# Tuning a minibinder against a DUF19 domain-containing protein

The target is a DUF19 domain-containing protein from an unclassified Halobacteriovorax.

Target sequence, possibly a single domain of the protein: MKILSLLTILFTLNATAGCLEDQTNCDYEFQGCVNFAIQMPYEKDISSMLYRCQEKYLTVITYEQCMSVAEEMIFMRDKNKARAICGTQFGGAFNFDQCLAHAEAQAYTEDITRLGLECFEKQKETITLAQCSQVAALMHFIKDKNYINRYCFEKHF

Starting minibinder: MSKKEKATERINDMIREIVAEMKANQGAGQEEIDSYADRVEKILDYAEEEGVKDEQLMANLATLLEKMRKLGKKNGISTRNNPRFIALDAAIAD

Here is the predicted structure of the unmutated complex.
């Protein structure tokens, strides 16, 4: 038992480059990267290391894990950049609700508006009244709300 | 389906009925135009009663009013100074 336990630990330690090769224990390695980054003494080093964690594991983590990096960022500009990286990687697979949730997660009104309108344009042909309400509510400017609401009225009434 | 969802669906059906009637009767007179406005007022009262008055409903009713005004104008009927339309514009703008 003790010899088997030591071999198990050594296998784990010796697989430091192997996660990306064999795609095992990537959750553990990713979380370790993030935990190391957030413990760094300087804010610029925290941000830099968090970007490296995200970049290194981008193809083997989930959207939620990717977005968790943004939650750990200290500065709003870094949060937004980290979220944009996740949107680029995972956005092709979003359904409408995921698309809107990602748009709503942005900090700047311009980004929320742009991404929300993209969600609307992709969904237009099958959009429901409930979905119309959701995306219209996300719009900051009345012109964008009016654009969505007029289209949705013609489609459903 | 929740009670509020059922109320919302009924409101949507009431809107569809007005739209369908306007499409079928492009030659609407003053009486028909006033009747449509009265039915929109009833939709607002019902939505308030059922607690389903929301921004989406107001946007839909604003669009419906615009279509009613266009139908009136097409038939030589002004809605600009019509007390029913003035009251509805105020209620929907809130």
């Amino acid at each position: 038992m003790k010899i088997l336990s030591l071999l198990t630990i050594l296998f784990t330690l010796n697989a430091t480059a192997g996660c990306l090769e064999d795609q095992t224990n990537c959750d553990y390695e990713f979380q370790g990267c993030v935990n190391f980054a957030i413990q760094m003494p300087y804010e610029k080093d925290i941000s830099s290391m968090l970007y490296r964690c995200q970049e290194k594991y981008l193809t083997v983590i989930t959207y939620e894990q990717c977005m968790s990096v943004a939650e750990e960022m200290i500065f709003m500009r870094d949060k937004n950049k980290a979220r944009a990286i996740c949107g680029t990687q995972f956005g092709g697979a979003f359904n409408f609700d995921q698309c809107l949730a990602h748009a709503e997660a942005q900090a700047y009104t311009e980004d929320i508006t742009r991404l929300g309108l993209e969600c609307f344009e992709k969904q237009k042909e099958t959009i429901t009244l409930a979905q119309c309400s959701q995306v219209a509510a996300l719009m900051h400017f009345i012109k964008d709300k009016n654009y969505i609401n007029r289209y949705c009225f013609e489609k459903h009434f | 389906m929740s009670k509020k969802e059922k109320a919302t669906e009924r409101i949507n059906d009431m809107i569809r009925e007005i739209v369908a009637e306007m499409k079928a009767n492009q030659g609407a007179g003053q009486e028909e135009i006033d009747s449509y406005a009265d039915r929109v007022e009833k939709i607002l009262d019902y939505a308030e009663e059922e607690g389903v008055k929301d921004e989406q409903l107001m946007a839909n009713l604003a669009t419906l009013l615009e279509k009613m005004r266009k139908l009136g104008k097409k038939n030589g009927i002004s809605t600009r100074n019509n007390p029913r339309f003035i009251a509805l514009d105020a209620a929907i703008a809130d």

All structures and outcomes here come from computational prediction, not measurement, and real binding may differ.

## Helix 4 and the contact face of helix 3

What does lysine in place of the binder's Ala93 do? The substitution is predicted to be beneficial compared with the starting sequence. Position 93 lies in helix 4, and neither the small alanine nor the long, positively charged lysine keeps up any contact with the target, so the contacts do not explain the gain. The Lys93 variant becomes the working design, the reference for each new trial until something improves on it.

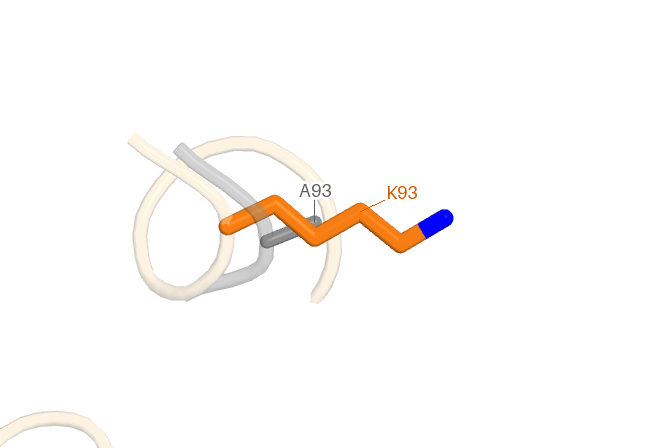
Lysine in place of Ala93, with the old side chain in gray and the new one in orange; target residues, blue in close-ups, are too distant to be drawn here. Only one of the repeated predictions is pictured each time, with dashes for its possible hydrogen bonds; the discussion ignores those that don't recur across predictions.

How does the working design respond to glutamate in place of Asn60, in helix 3? The modelled interface deteriorates sharply. Asn60 rests against the target's Phe153 and Phe157, whereas the glutamate variant cannot be placed on the target with any certainty. Asparagine is polar but neutral, and a likely problem with glutamate is that it brings a negative charge up against aromatic rings, which offer little to replace the water it would shed. Asn60 stays.

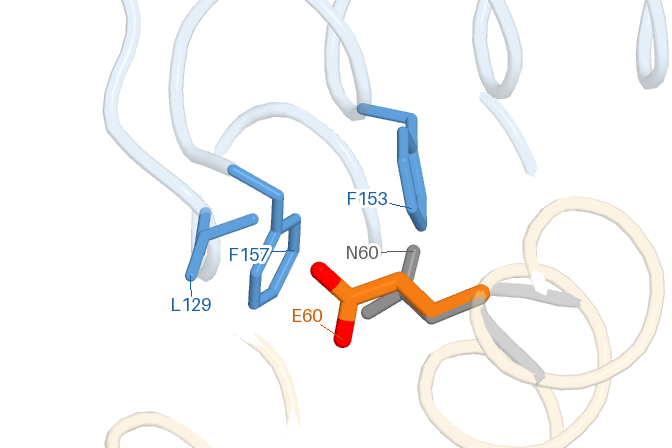
Glutamate in place of Asn60, overlaid on the earlier design's pose beside the target's Leu129, Phe153 and Phe157.

What about isoleucine in place of Gln56, a turn earlier on the same helix? This trial is predicted to be deleterious. The glutamine lies against the target's Ser133 and forms a hydrogen bond with its Asn149. Isoleucine keeps the Ser133 contact, but a hydrocarbon side chain cannot make the hydrogen bond. Losing that polar link with nothing in return probably accounts for the result, and the working design keeps Gln56.

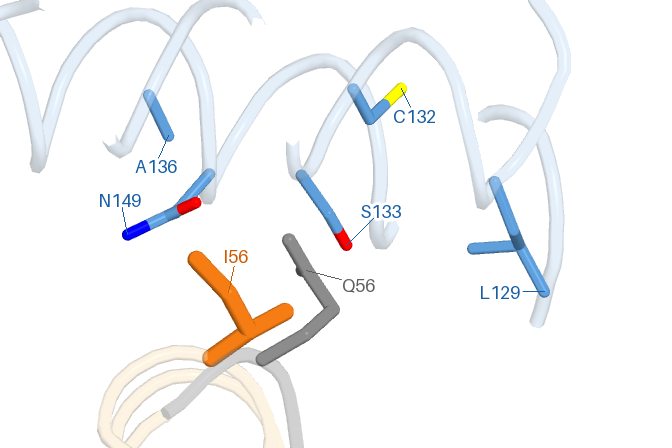
Isoleucine in place of Gln56, with the target's Leu129, Cys132, Ser133, Ala136 and Asn149.

Farther along helix 3, what follows from glutamine in place of Leu64? The prediction is strongly deleterious. Leucine meets the ring of the target's Phe153, pairing nonpolar surfaces that benefit from being hidden from water. With glutamine, no reliable arrangement of the complex emerges, so there are no new contacts to inspect. The two side chains are broadly similar in size, which suggests that the polar amide is the trouble. Leu64 is retained.

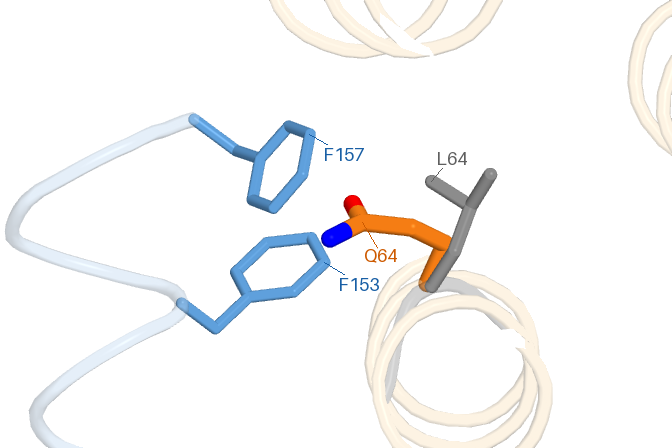
Glutamine in place of Leu64, superimposed on the earlier design's pose with the target's Phe153 and Phe157.

## Helix 1 beside the target's phenylalanines

Does valine in place of the binder's Ile15 make a difference? It is predicted to be neutral. Ile15, in helix 1, touches the target's Phe153 and Phe157, and valine reaches both rings as well. Valine is also branched and hydrophobic, only one carbon smaller, so it appears able to do the same job. With no clear gain, Ile15 remains in the working design.

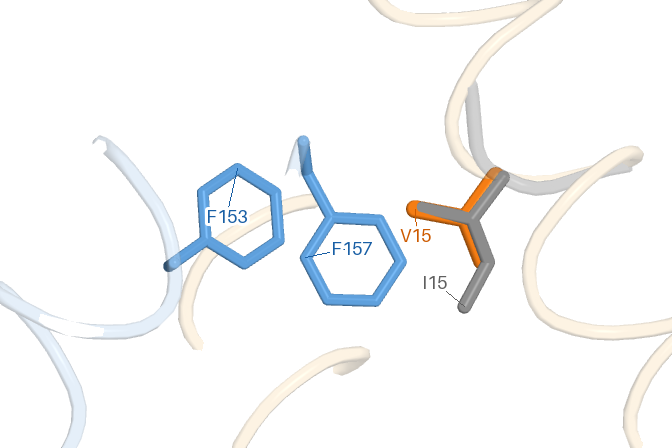
Valine in place of Ile15, next to the target's Phe153 and Phe157.

## Helix 3 opposite the target's Asn149

Back on the binder's helix 3, what is the effect of threonine in place of Ala59? The modelled interface deteriorates. Threonine sits against the target's Asn149 just as alanine does, but the contacts around it change. The binder's Glu55 loses its salt bridge to the target's Lys145, and the binder's Asn60 loses touch with Phe153. Meanwhile, the binder's Gln56 gives up its hydrogen bond to Asn149, instead leaning on the target's Leu129 and bonding to its backbone.

A plausible reading is that the larger, branched side chain fits poorly here and nudges its neighbours out of position. A substitution can keep its own contact and still disturb others. Ala59 is kept.

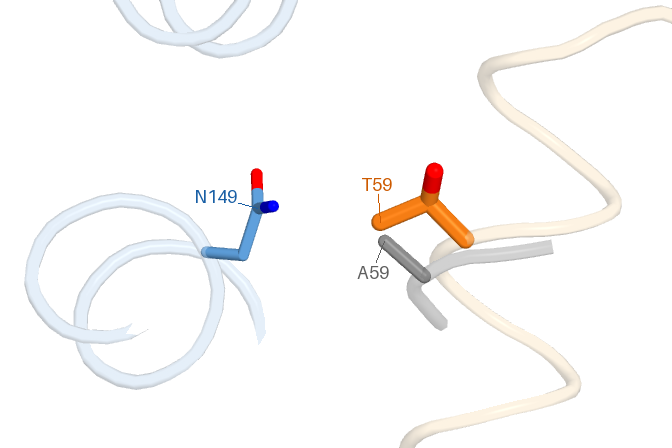
Threonine in place of Ala59, opposite the target's Asn149.

And what happens with glycine in place of Ala59? This substitution is predicted to be highly deleterious. Without alanine's methyl group, position 59 has no lasting contact with the target, and the binder's Gln56 again moves its hydrogen bond from the target's Asn149 to the backbone of Leu129. Glycine also tends to destabilize helices because its backbone is so flexible, which may add to the cost. Together, the trials at this position suggest that a methyl group is about the size that fits, and alanine stays.

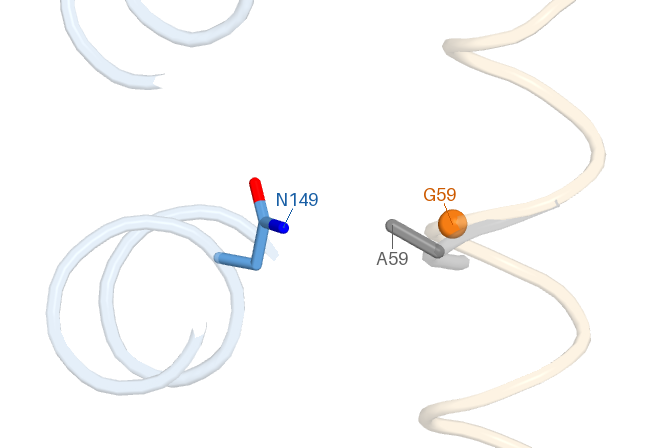
Glycine in place of Ala59, shown with the target's Asn149.

## Helix 1 at the target's C-terminal end

How does the binder fare with tyrosine in place of Arg16? The modelled interface deteriorates severely. From helix 1, the arginine donates a hydrogen bond to the backbone of the target's His156 and lies along Phe157. The tyrosine variant has no dependable predicted position on the target. An aromatic ring can be a good partner for phenylalanine, but rigid tyrosine presumably cannot reproduce the way arginine combines a long, flexible stem with a hydrogen-bonding tip. The substitution is dropped.

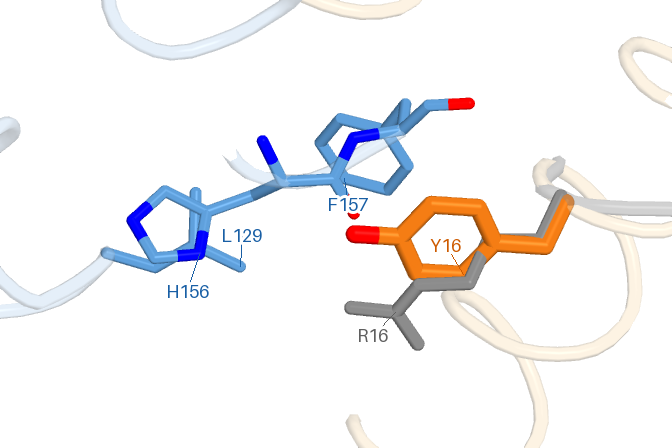
Tyrosine in place of Arg16, laid over the earlier design's pose near the target's Leu129, His156 and Phe157.

What of a much smaller residue, alanine in place of Arg16? It is predicted to be deleterious, though less so than tyrosine. Alanine only grazes the target's Phe157, and the hydrogen bond to the His156 backbone is gone. One interpretation is that alanine simply forfeits arginine's interactions, while tyrosine also adds bulk that is hard to accommodate. The working design holds on to Arg16.

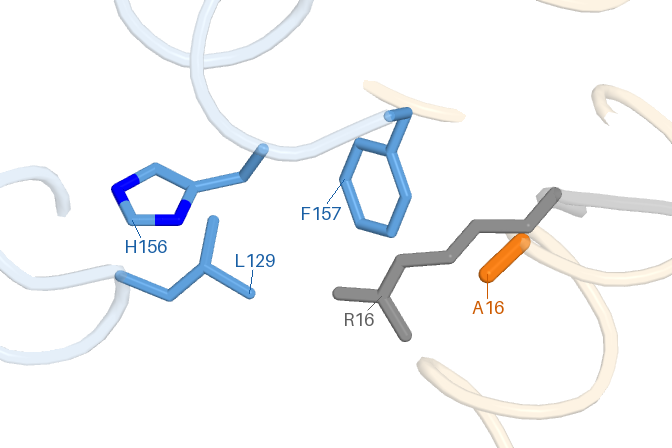
Alanine in place of Arg16, with the target's Leu129, His156 and Phe157.

## Helix 3 around the target's Phe153

What comes of isoleucine in place of the binder's Thr63? The modelled interface improves. Threonine, in helix 3, contacts only the target's Phe153, while isoleucine keeps that contact and extends to Asn149 and Arg150. Both side chains branch close to the backbone, but isoleucine has an ethyl group where threonine has a hydroxyl. The extra nonpolar surface probably covers the ring and the adjoining stretch of target helix more fully. Ile63 joins Lys93 in the working design.

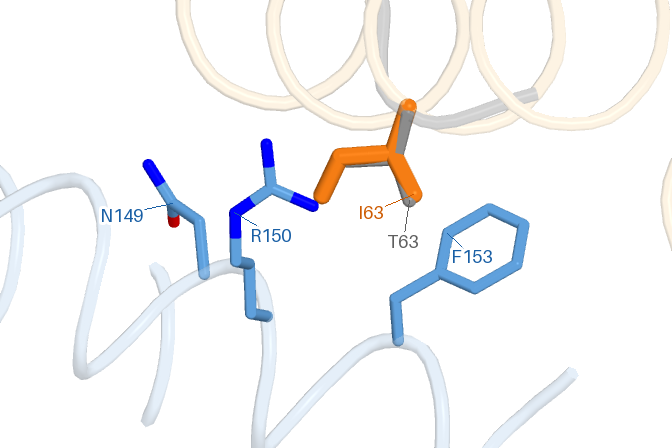
Isoleucine in place of Thr63, facing the target's Asn149, Arg150 and Phe153.

How does phenylalanine in place of Asn60 compare with this updated design? It is predicted to be beneficial. Like asparagine, the new ring touches the target's Phe153 and Phe157, and it also reaches Leu129, Asn149 and Cys152. These surroundings are largely hydrophobic, which would explain why they favor an aromatic ring, tolerate a neutral amide and disfavor charged glutamate.

Nearby, the binder's Ile63 loses its contact with Asn149, and its Gln56 trades the hydrogen bond to Asn149 for one to the Leu129 backbone. The same trade accompanies both deleterious substitutions at position 59, so by itself it says little about how a design will fare. Phe60 is carried forward.

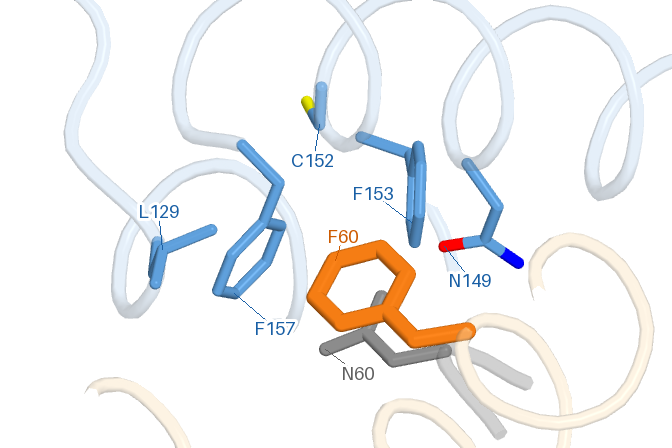
Phenylalanine in place of Asn60, among the target's Leu129, Asn149, Cys152, Phe153 and Phe157.

What does another aromatic residue on this helix do, tryptophan in place of Ile63? The modelled interface deteriorates greatly. In the working design, isoleucine nestles against the target's Arg150 and Phe153, but with tryptophan the complex becomes too uncertain to assign contacts. Since threonine fits and isoleucine does better, the likeliest explanation is a size limit: this site seems to reward a medium hydrophobic side chain while lacking room for a double ring. Ile63 remains.

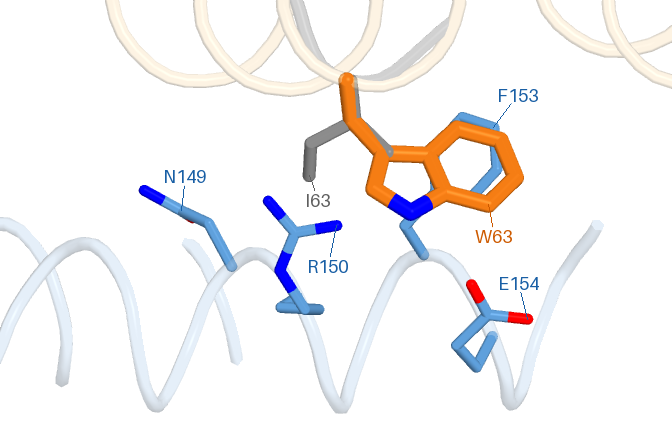
Tryptophan in place of Ile63, overlaid on the earlier design's pose with the target's Asn149, Arg150, Phe153 and Glu154.

## The rim of the interface and helix 2

Does a charge reversal in the binder's helix 1, glutamate in place of Lys23, matter? The predicted effect is neutral. Lysine only brushes the target's Phe157, and glutamate makes no persistent contact at all. With so little interaction to lose and no new partner gained, the sign of the charge seems unimportant here. Lys23 is left in place.

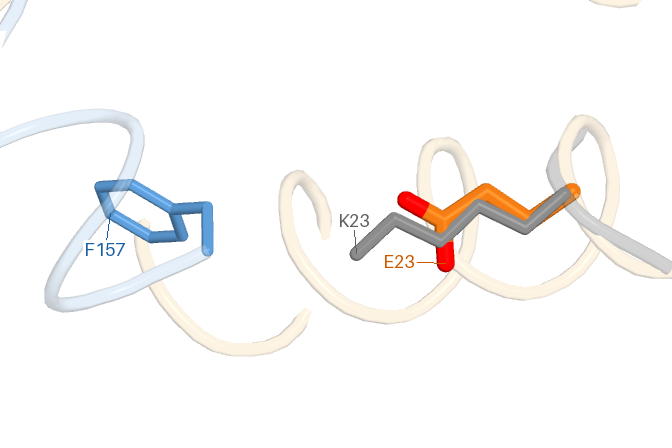
Glutamate in place of Lys23, shown with the target's Phe157.

What is the result of isoleucine in place of Glu66, on the binder's helix 3? The modelled interface is about as good as before. Glutamate forms a salt bridge with the target's Arg150, whereas isoleucine does not consistently touch the target. The lost bridge carries no evident cost, perhaps because charges at the edge of an interface can be nearly as well satisfied by water as by each other. The working design keeps Glu66.

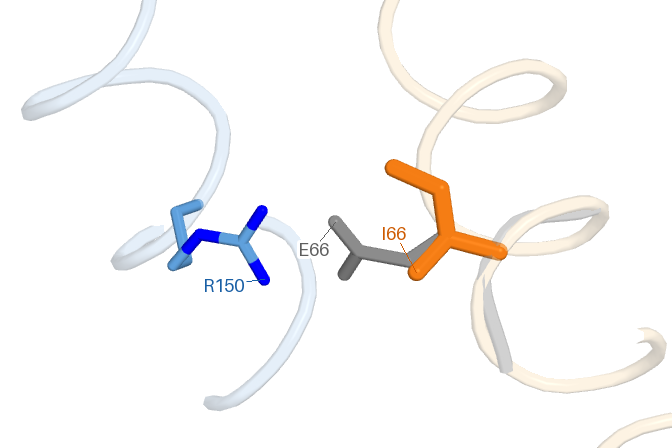
Isoleucine in place of Glu66, near the target's Arg150.

Over on the binder's helix 2, what does lysine in place of Ser35 bring? This trial is predicted to be neutral. Neither residue has a sustained contact with the target, so the added length and positive charge apparently have nothing across the interface to act on. Ser35 stays.

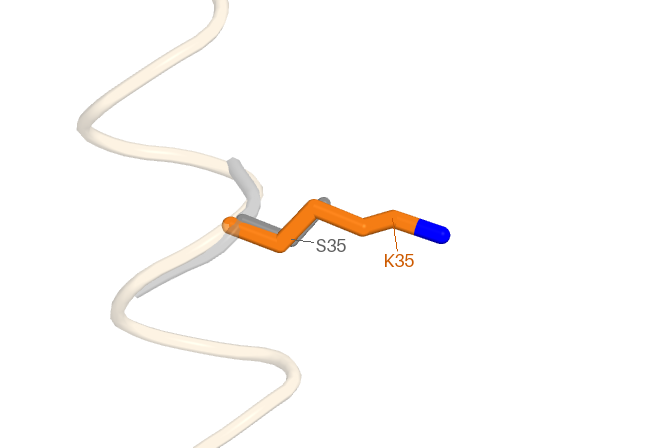
Lysine in place of Ser35, with no target residue near enough to be drawn.

## The interface as a whole

The best design overall carries phenylalanine in place of Asn60, isoleucine in place of Thr63 and lysine in place of Ala93. Its modelled interface improves greatly on that of the starting design and is predicted with confidence.

Its sequence: MSKKEKATERINDMIREIVAEMKANQGAGQEEIDSYADRVEKILDYAEEEGVKDEQLMAFLAILLEKMRKLGKKNGISTRNNPRFIALDAAIKD

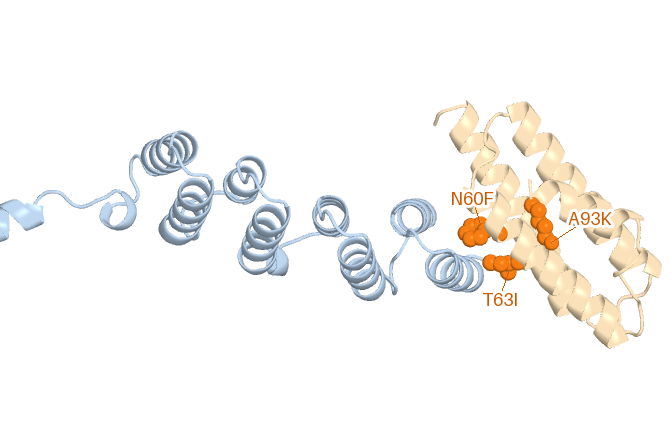
The whole final complex, with the target in pale blue, the binder in pale orange and the side chains that differ from the start as orange spheres.

Against this target, the predictions favor a binder that covers the target's Phe153 and Phe157 with nonpolar surface. Helix 1 supplies Ile15, where valine does about as well, and Val19, with Asn12 also touching Phe157. Helix 3 does best with an aromatic ring at position 60, a medium branched hydrophobic residue at 63 and leucine at 64. Alanine is the preferred fit at 59, opposite the target's Asn149.

Around that core, the predictions favor arginine at binder position 16, reaching the target's His156 backbone, and a hydrogen-bonding side chain such as glutamine at 56. The binder's Glu55, Glu66 and Lys67 form salt bridges with the target's Lys145, Arg150 and Glu154, respectively, although the Glu66 bridge appears dispensable and the others are not tested on their own. Lys93 is favored for reasons the contacts do not reveal.

The changes to avoid, according to the predictions, are a negative charge at binder position 60, a polar residue at 64, anything as bulky as tryptophan at 63, glycine or threonine at 59, and substitutions that give up the hydrogen bonds at 16 or 56.